A nanobody against heat shock protein HspQ

The target was HspQ from an unclassified Planctomycetaceae bacterium, possibly a single domain of the protein: MLVRHRRYHYRGVIVTFDMECRAPTQWYEKNQTQPPRHQPWYHVLVHATGSVTYAAQDNLLLDAEGMPISHPLLEVYFDAWEDGRYLRNATPWESW

The starting binder was a nanobody, numbered sequentially rather than by an antibody scheme: QVQLVESGGGLVQVGGSLRLSCVVSGSDDDFEPDGWYRQAPGKRREMVADISDDGSTNYAGSVKGRFTISRDNAKKTSYLQMNNVKPEDTGVYYCRLDADDMYWGQGTQVTVSS

Modelled complex:
Amino acid sequence: MLVRHRRYHYRGVIVTFDMECRAPTQWYEKNQTQPPRHQPWYHVLVHATGSVTYAAQDNLLLDAEGMPISHPLLEVYFDAWEDGRYLRNATPWESW
Amino acid sequence: QVQLVESGGGLVQVGGSLRLSCVVSGSDDDFEPDGWYRQAPGKRREMVADISDDGSTNYAGSVKGRFTISRDNAKKTSYLQMNNVKPEDTGVYYCRLDADDMYWGQGTQVTVSS
């Protein structure tokens, strides 16, 4: 699923998610606004960068533009681009 | 758009030293690099060190006394000085930004040889 970050304005594609935040409490306590932990948190490949983020559902918007993204890890986790979306393969996400 | 680049990794002998760097550039946002994490193959990413706004530092028990975090705010740069390295320090090292997202670059590989 393609997304935009409402605060930092990046585009990206969701690789997977957790039903609630699994980040360490020490990391979370240093967050600027501390989005609620009890919601889905998504691992996102950030368009036009080598970066990956972990973001709360409250900070993500559906990216209705349907334009493809670029990322070095895209082909690791996705097999194809079809009809405005990336088709996820079976490669597991092993970070966090 | 924020760019985050870790560097300084490589092959190091047991007992040796390395210094890692993380440079943040791009967006007008006031993100600062304030911590380091690492990930060994088959393991979860773990905290190594962080540095608070007041300059106070925190370390994982496994690296305390051997690693030192520092920063240069003028250069938007964080450093991790790794001394007396051990085989268990092998892994990919990632820099942290002080944001609502966990923001990860590609990381820099450290390999400790015996």

The site combined target strands bearing H5, Y10 and S51 to A56, loops bearing R7, Y8 and N31 to T33, and a helix bearing W27 and K30. The binder's CDR3 lay across it, with CDR1, CDR2 and framework residues alongside. All structures and binding changes described here were computed, not measured in the lab. Each round applied swaps to the working design, the best binder up to that point.

Round 1 tried N58D+Y103E. Binder N58, in CDR2, had no steady contact, while Y103, in CDR3, rested on target Y10, S51 and T53. Against the working design, the pair was predicted to lose heavily on binding, and no reliable pose emerged. Replacing a ring with a charge may have spoiled the packing, though the swaps were not separated.

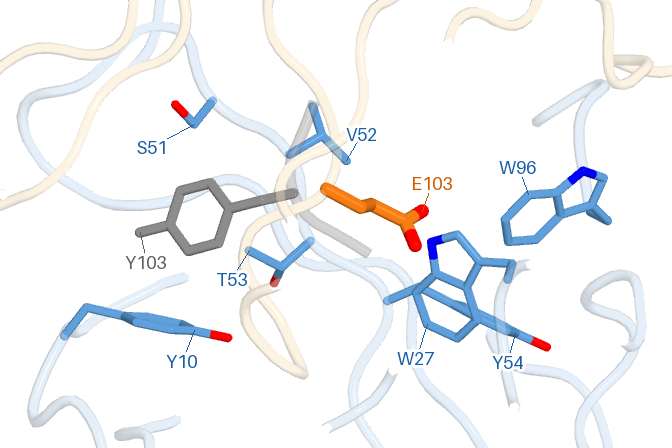
Y103E near target Y10, S51 and T53, with the old side chain gray, the new one orange and target residues blue. Only one of the repeated predictions is pictured each time, with dashes for its possible hydrogen bonds; only those that persist from model to model count as bonds in the text.

Round 2 made D34S in CDR1, where the aspartate formed a salt bridge with target K30. With this swap, modelled binding went down sharply, and the binder could not be placed with confidence. Serine is short and neutral, so the starting design probably depended on that charge pairing.

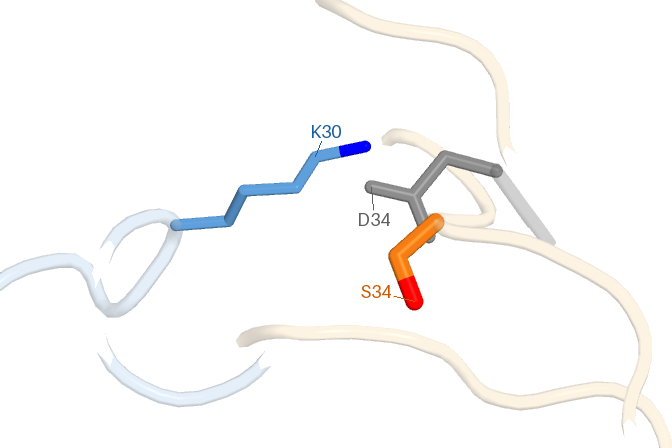
D34S beside target K30, with the variant laid onto the earlier design's pose.

Round 3 combined E32Y+R96L+Y103W. Binder E32, in CDR1, had no regular partner; R96, in CDR3, lay against target W27 and hydrogen-bonded to its backbone; Y103 still covered target Y10, S51 and T53. The mutant was expected to bind more avidly and became the working design. Binder W103 reached target Y8 as well as Y10 and T53. Binder Y32 stayed free and L96 only grazed target W27, which binder D98 now engaged along with N31. The broader ring may have helped, but no swap could be credited alone.

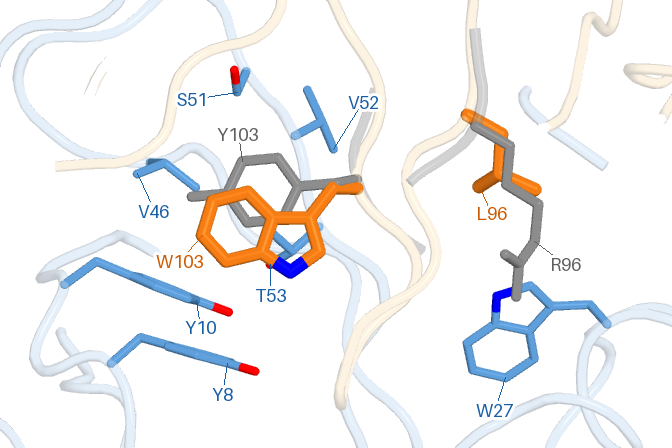
Y103W and R96L with target Y8, Y10, W27 and T53.

Round 4 tested S52P+D98T+D100Q. Binder S52, in CDR2, hydrogen-bonded to target K30. In CDR3, D98 bonded to target W27 and N31, while D100 paired with R7 and bonded to N31 and T33. The predicted grip was far worse, with no dependable pose. Losing the charge opposite target R7 was one possible cause among the three changes.

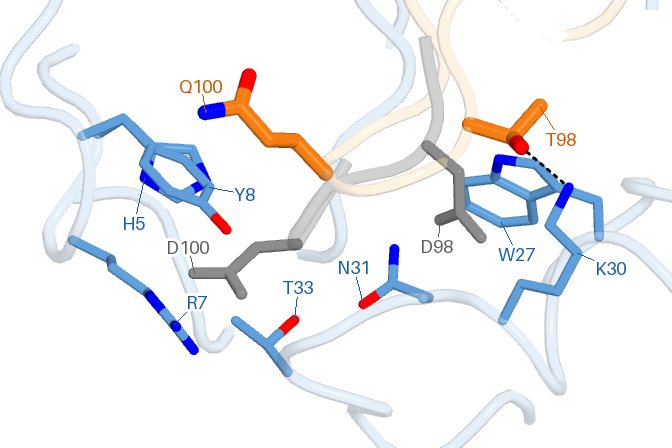
D100Q and D98T among target R7, W27, N31 and T33.

Round 5 made S52P+T57I, both in CDR2. The serine bonded to target K30, and the threonine had no lasting contact. The pair came out ahead on predicted binding and was carried forward. Binder P52 merely brushed target K30 and I57 found no partner, but in the framework, binder L4 gained a backbone hydrogen bond to target S51 and Q106 met target P72. The benefit may have been indirect, perhaps through the shape of the loop.

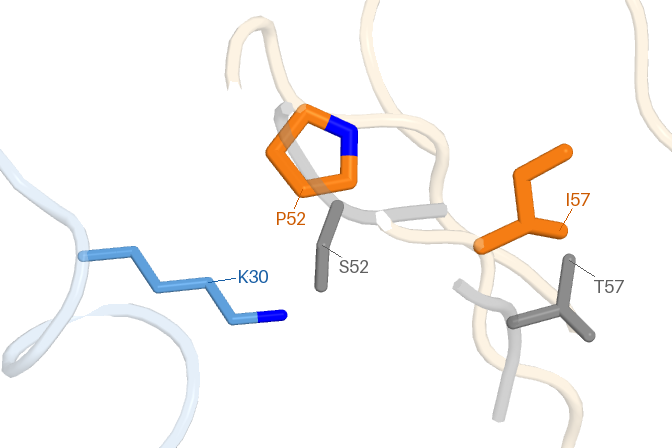
S52P and T57I near target K30.

Round 6 tried N58V, replacing an asparagine that only skimmed target K30. Computed binding went down. The valine made no steady contact. Elsewhere, binder D34 regained a salt bridge to target K30 that had lapsed, while D101 lost its bond to target N59 and W103 left target Y8. These scattered shifts gave no clear explanation.

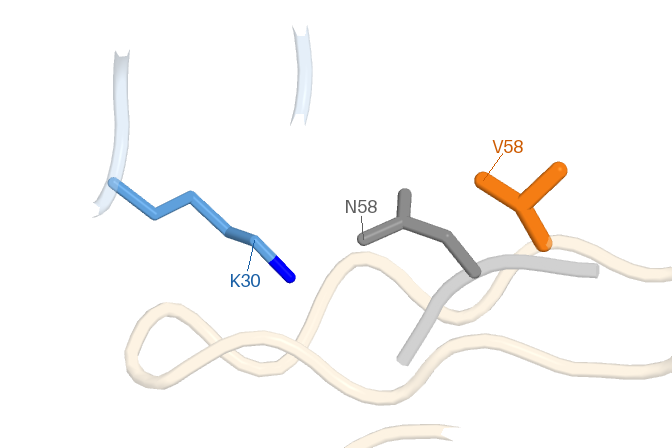
N58V near target K30.

Round 7 paired N58I+D100L. Binder N58 lay at the fringe of target K30, while D100 held target R7, Y8, N31 and T33. The mutant was expected to bind far less avidly, and its placement was uncertain. Leucine is close to aspartate in size but offers neither charge nor side-chain hydrogen bonds, a likely mismatch here, although N58I may have contributed.

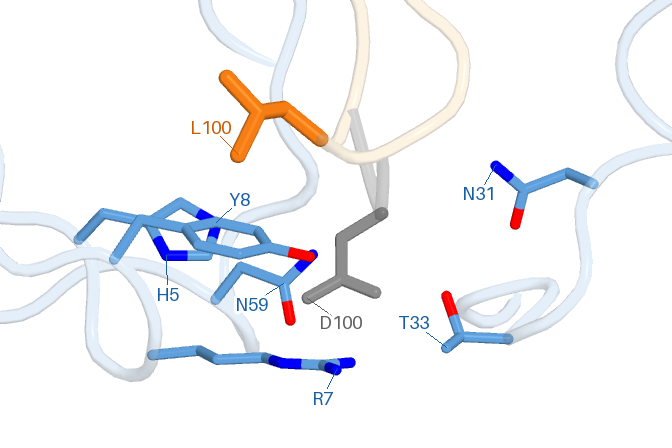
D100L among target R7, Y8, N31 and T33, with the variant laid onto the earlier design's pose.

Round 8 made N58D+D98E. Beside the marginal contact of binder N58 with target K30, D98 sat against target W27 and N31 and bonded to the latter. The modelled grip was worse. Binder D58 had no stable partner, and the longer E98 formed a salt bridge with target K30 but left N31. Binder D101 also lost its bond to target N59. The new ion pair apparently did not repay these losses.

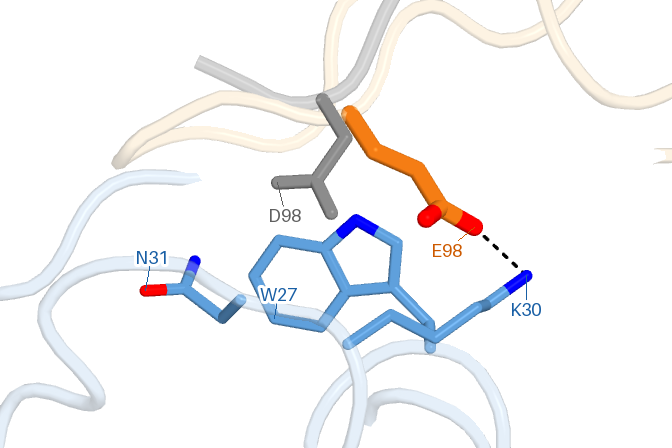
D98E with target W27, K30 and N31.

Round 9 combined D29G+N58D+D101G. Binder D29, in CDR1, had no steady contact and N58 hardly any, but D101, in CDR3, hydrogen-bonded to target H5, Y10 and N59 and lay on A55. The variant fell far behind the working design in predicted binding and had no convincing pose. Glycine at 101 removed those side-chain bonds and could have loosened the loop, making it the likeliest culprit.

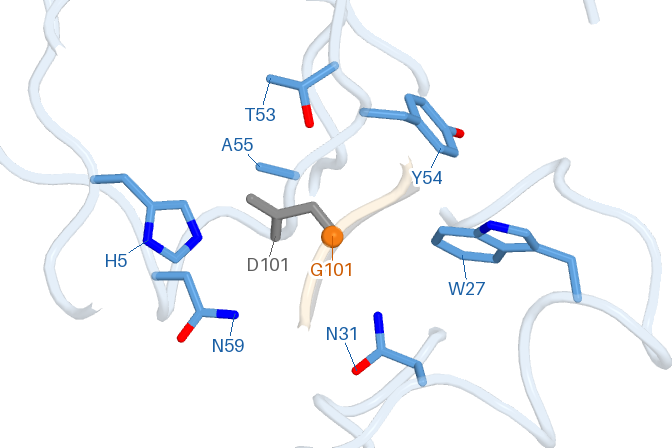
D101G near target H5, A55 and N59.

Round 10 tested M102L+W103Y in CDR3. Binder M102 nestled among target A23, W27, Y54 and W96, its backbone paired with Y54, and W103 covered target Y8, Y10 and T53. Predicted binding dropped steeply, leaving no trustworthy pose. Tyrosine had been tolerated in the starting design, so branched leucine may have fitted poorly where flexible methionine lay, though the smaller ring could also have cost something.

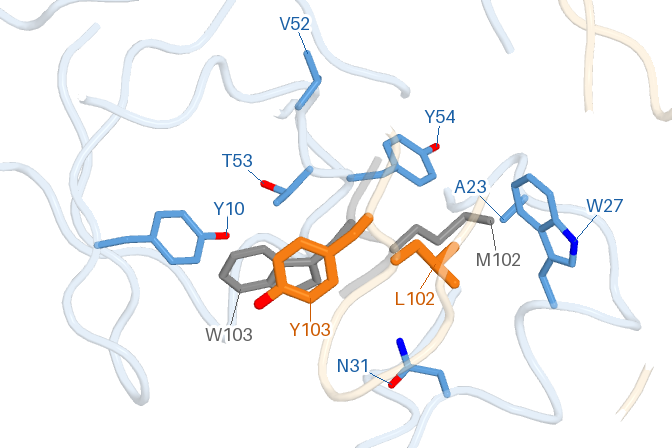
M102L and W103Y with target Y10, A23, W27, T53 and Y54.

Round 11 tried P52L+D98E. Binder P52 grazed target K30, and D98 contacted target W27 and N31. The mutant was expected to bind much less avidly. Binder L52 made only faint contact with target K30, while E98 again traded N31 for a salt bridge to K30, and D101 again lost target N59. The repeated pattern suggested that glutamate was too long, but losing the proline may have added to the cost.

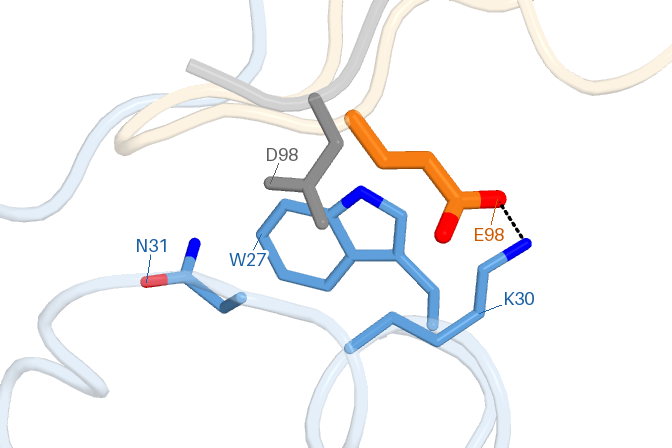
D98E beside target W27, K30 and N31.

Round 12 made D98T alone, at the aspartate lying against target W27 and N31. The predicted grip was far better, and this became the working design. Threonine kept both neighbors and hydrogen-bonded to target W27. Binder D101 gave up its bond to target Y10 but gained one to the A56 backbone and settled against N59. A compact, neutral side chain with a hydroxyl and a methyl group probably suited the tryptophan better than a carboxylate did.

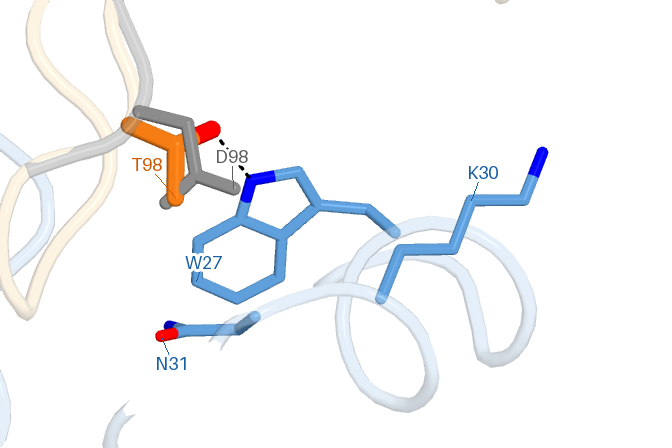
D98T with target W27, K30 and N31.

Round 13 made D100Q alone. The aspartate paired with target R7, bonded to N31 and T33, and rested on H5 and Y8. Against the working design, the swap lost heavily on computed binding and yielded no firm pose. Glutamine can still hydrogen-bond, so the negative charge, the shorter reach or both seemed essential. This swap could have accounted for round 4 by itself.

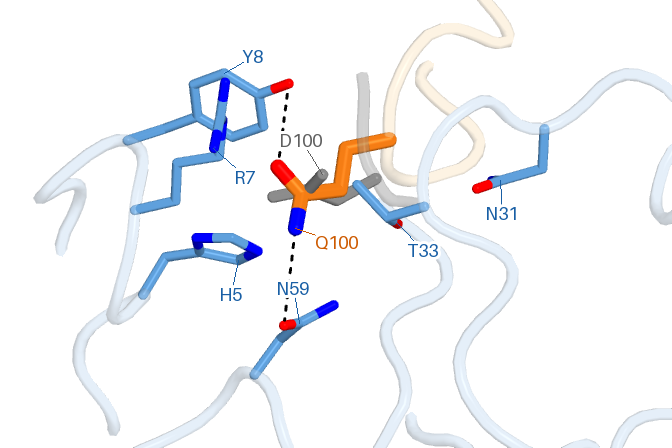
D100Q among target H5, R7, Y8, N31 and T33.

Round 14 combined D50N+A99Y+M102D. Binder D50, in CDR2, formed a salt bridge with target K30; A99, in CDR3, touched target Y8; M102 filled the hollow by target W27, Y54 and W96. Modelled binding went down sharply, without a credible pose. A lost ion pair, added bulk or a buried charge could each have been responsible.

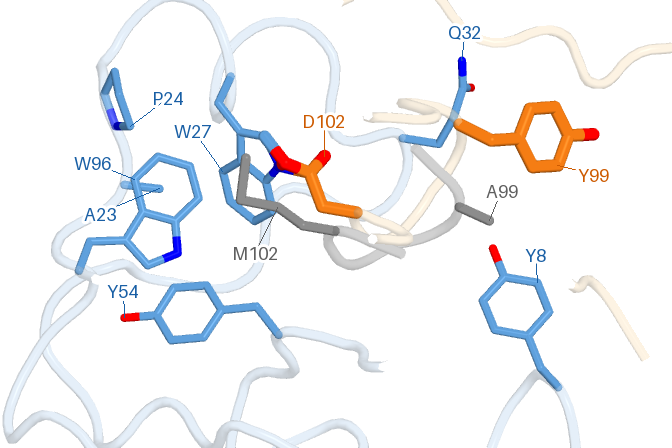
M102D and A99Y near target Y8, W27, Y54 and W96.

Round 15 tried D50G, at the aspartate paired with target K30. The mutant was expected to bind less avidly. It kept a pose, but the glycine had no steady contact, and binder D101 slipped from the target's A56 backbone and packed less against N59. The salt bridge therefore appeared useful, though not indispensable.

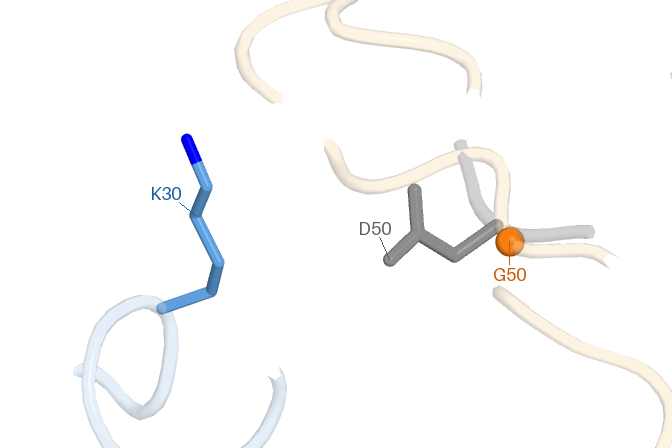
D50G beside target K30.

Round 16 paired D100F+D101E. Binder D100 held target R7, N31 and T33, while D101 bonded to target H5, N59 and the A56 backbone. The computed grip was far worse, and the binder found no settled position. Phenylalanine could not pair with the arginine, and glutamate may have overreached its partners, but their effects were not separated.

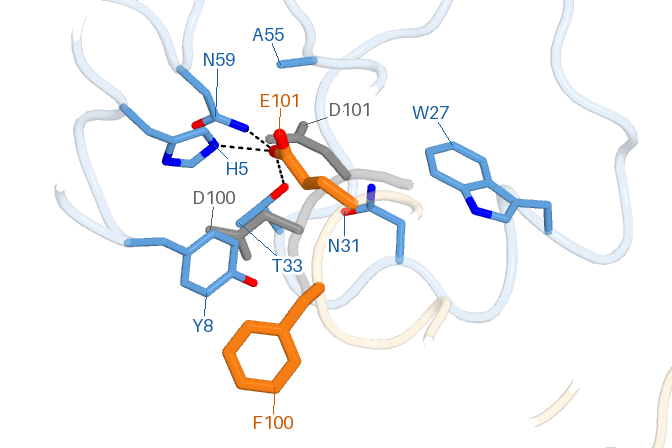
D101E and D100F among target H5, Y8, N31, T33 and N59.

Round 17 tested S56T+D100Q. Binder S56, in CDR2, made slight contact with target K30, and D100 was paired with target R7. The variant lost by a wide margin on predicted binding, with no reliable pose. D100Q had done the same alone, so little could be learned about the threonine.

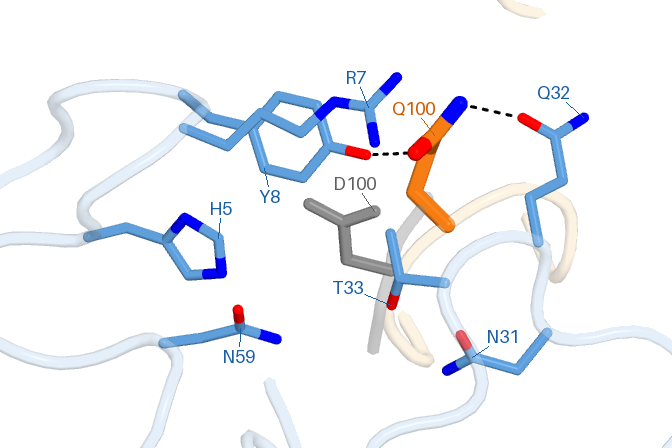
D100Q near target R7, Y8, N31 and T33.

Round 18 made M102D alone, at the methionine enclosed by target A23, W27, Y54 and W96. Predicted binding fell steeply, and no pose could be assigned with confidence. A short, charged side chain presumably left this hydrophobic hollow underfilled and was costly to strip of water.

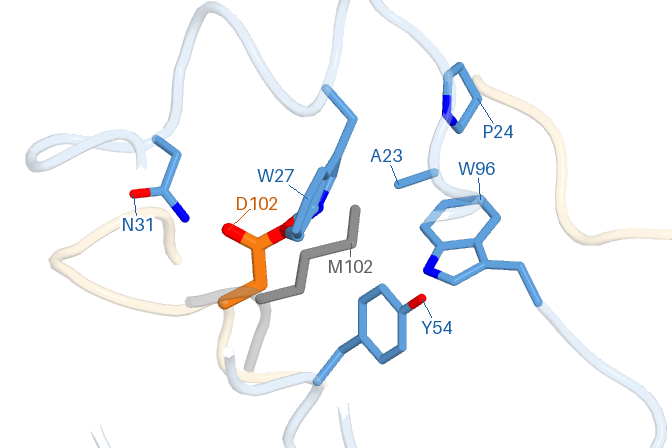
M102D among target A23, W27, Y54 and W96.

The best design was that of round 12, carrying E32Y+S52P+T57I+R96L+D98T+Y103W, with a confidently modelled interface and far better predicted binding than the start: QVQLVESGGGLVQVGGSLRLSCVVSGSDDDFYPDGWYRQAPGKRREMVADIPDDGSINYAGSVKGRFTISRDNAKKTSYLQMNNVKPEDTGVYYCLLTADDMWWGQGTQVTVSS

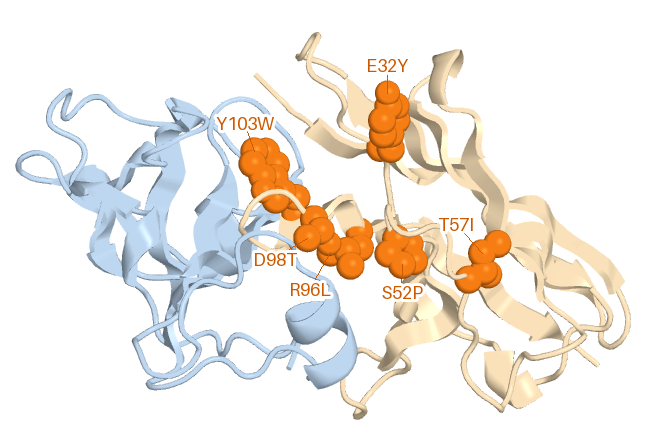
The final complex, with the target pale blue, the binder pale orange and side chains that differ from the start as orange spheres.

The predictions favored an interface carried by CDR3, with the backbones of binder M102 and W104 paired to the target strand at Y54 and V52. They favored a small, neutral threonine at binder 98 against target W27, aspartate at 100 opposite target R7, and methionine at 102 in the aromatic hollow. On evidence from combined swaps only, they also favored aspartate at binder 101 for target H5 and N59, and a large ring at 103 over target Y8 and Y10.

Near target K30, the predictions favored keeping binder D50, P52 and N58, and also D34, although its salt bridge was absent from the final model. They argued against neutral replacements at binder 100, a negative charge at 102, and lengthening 98 to reach target K30, since that extra salt bridge appeared only in designs predicted to bind more weakly.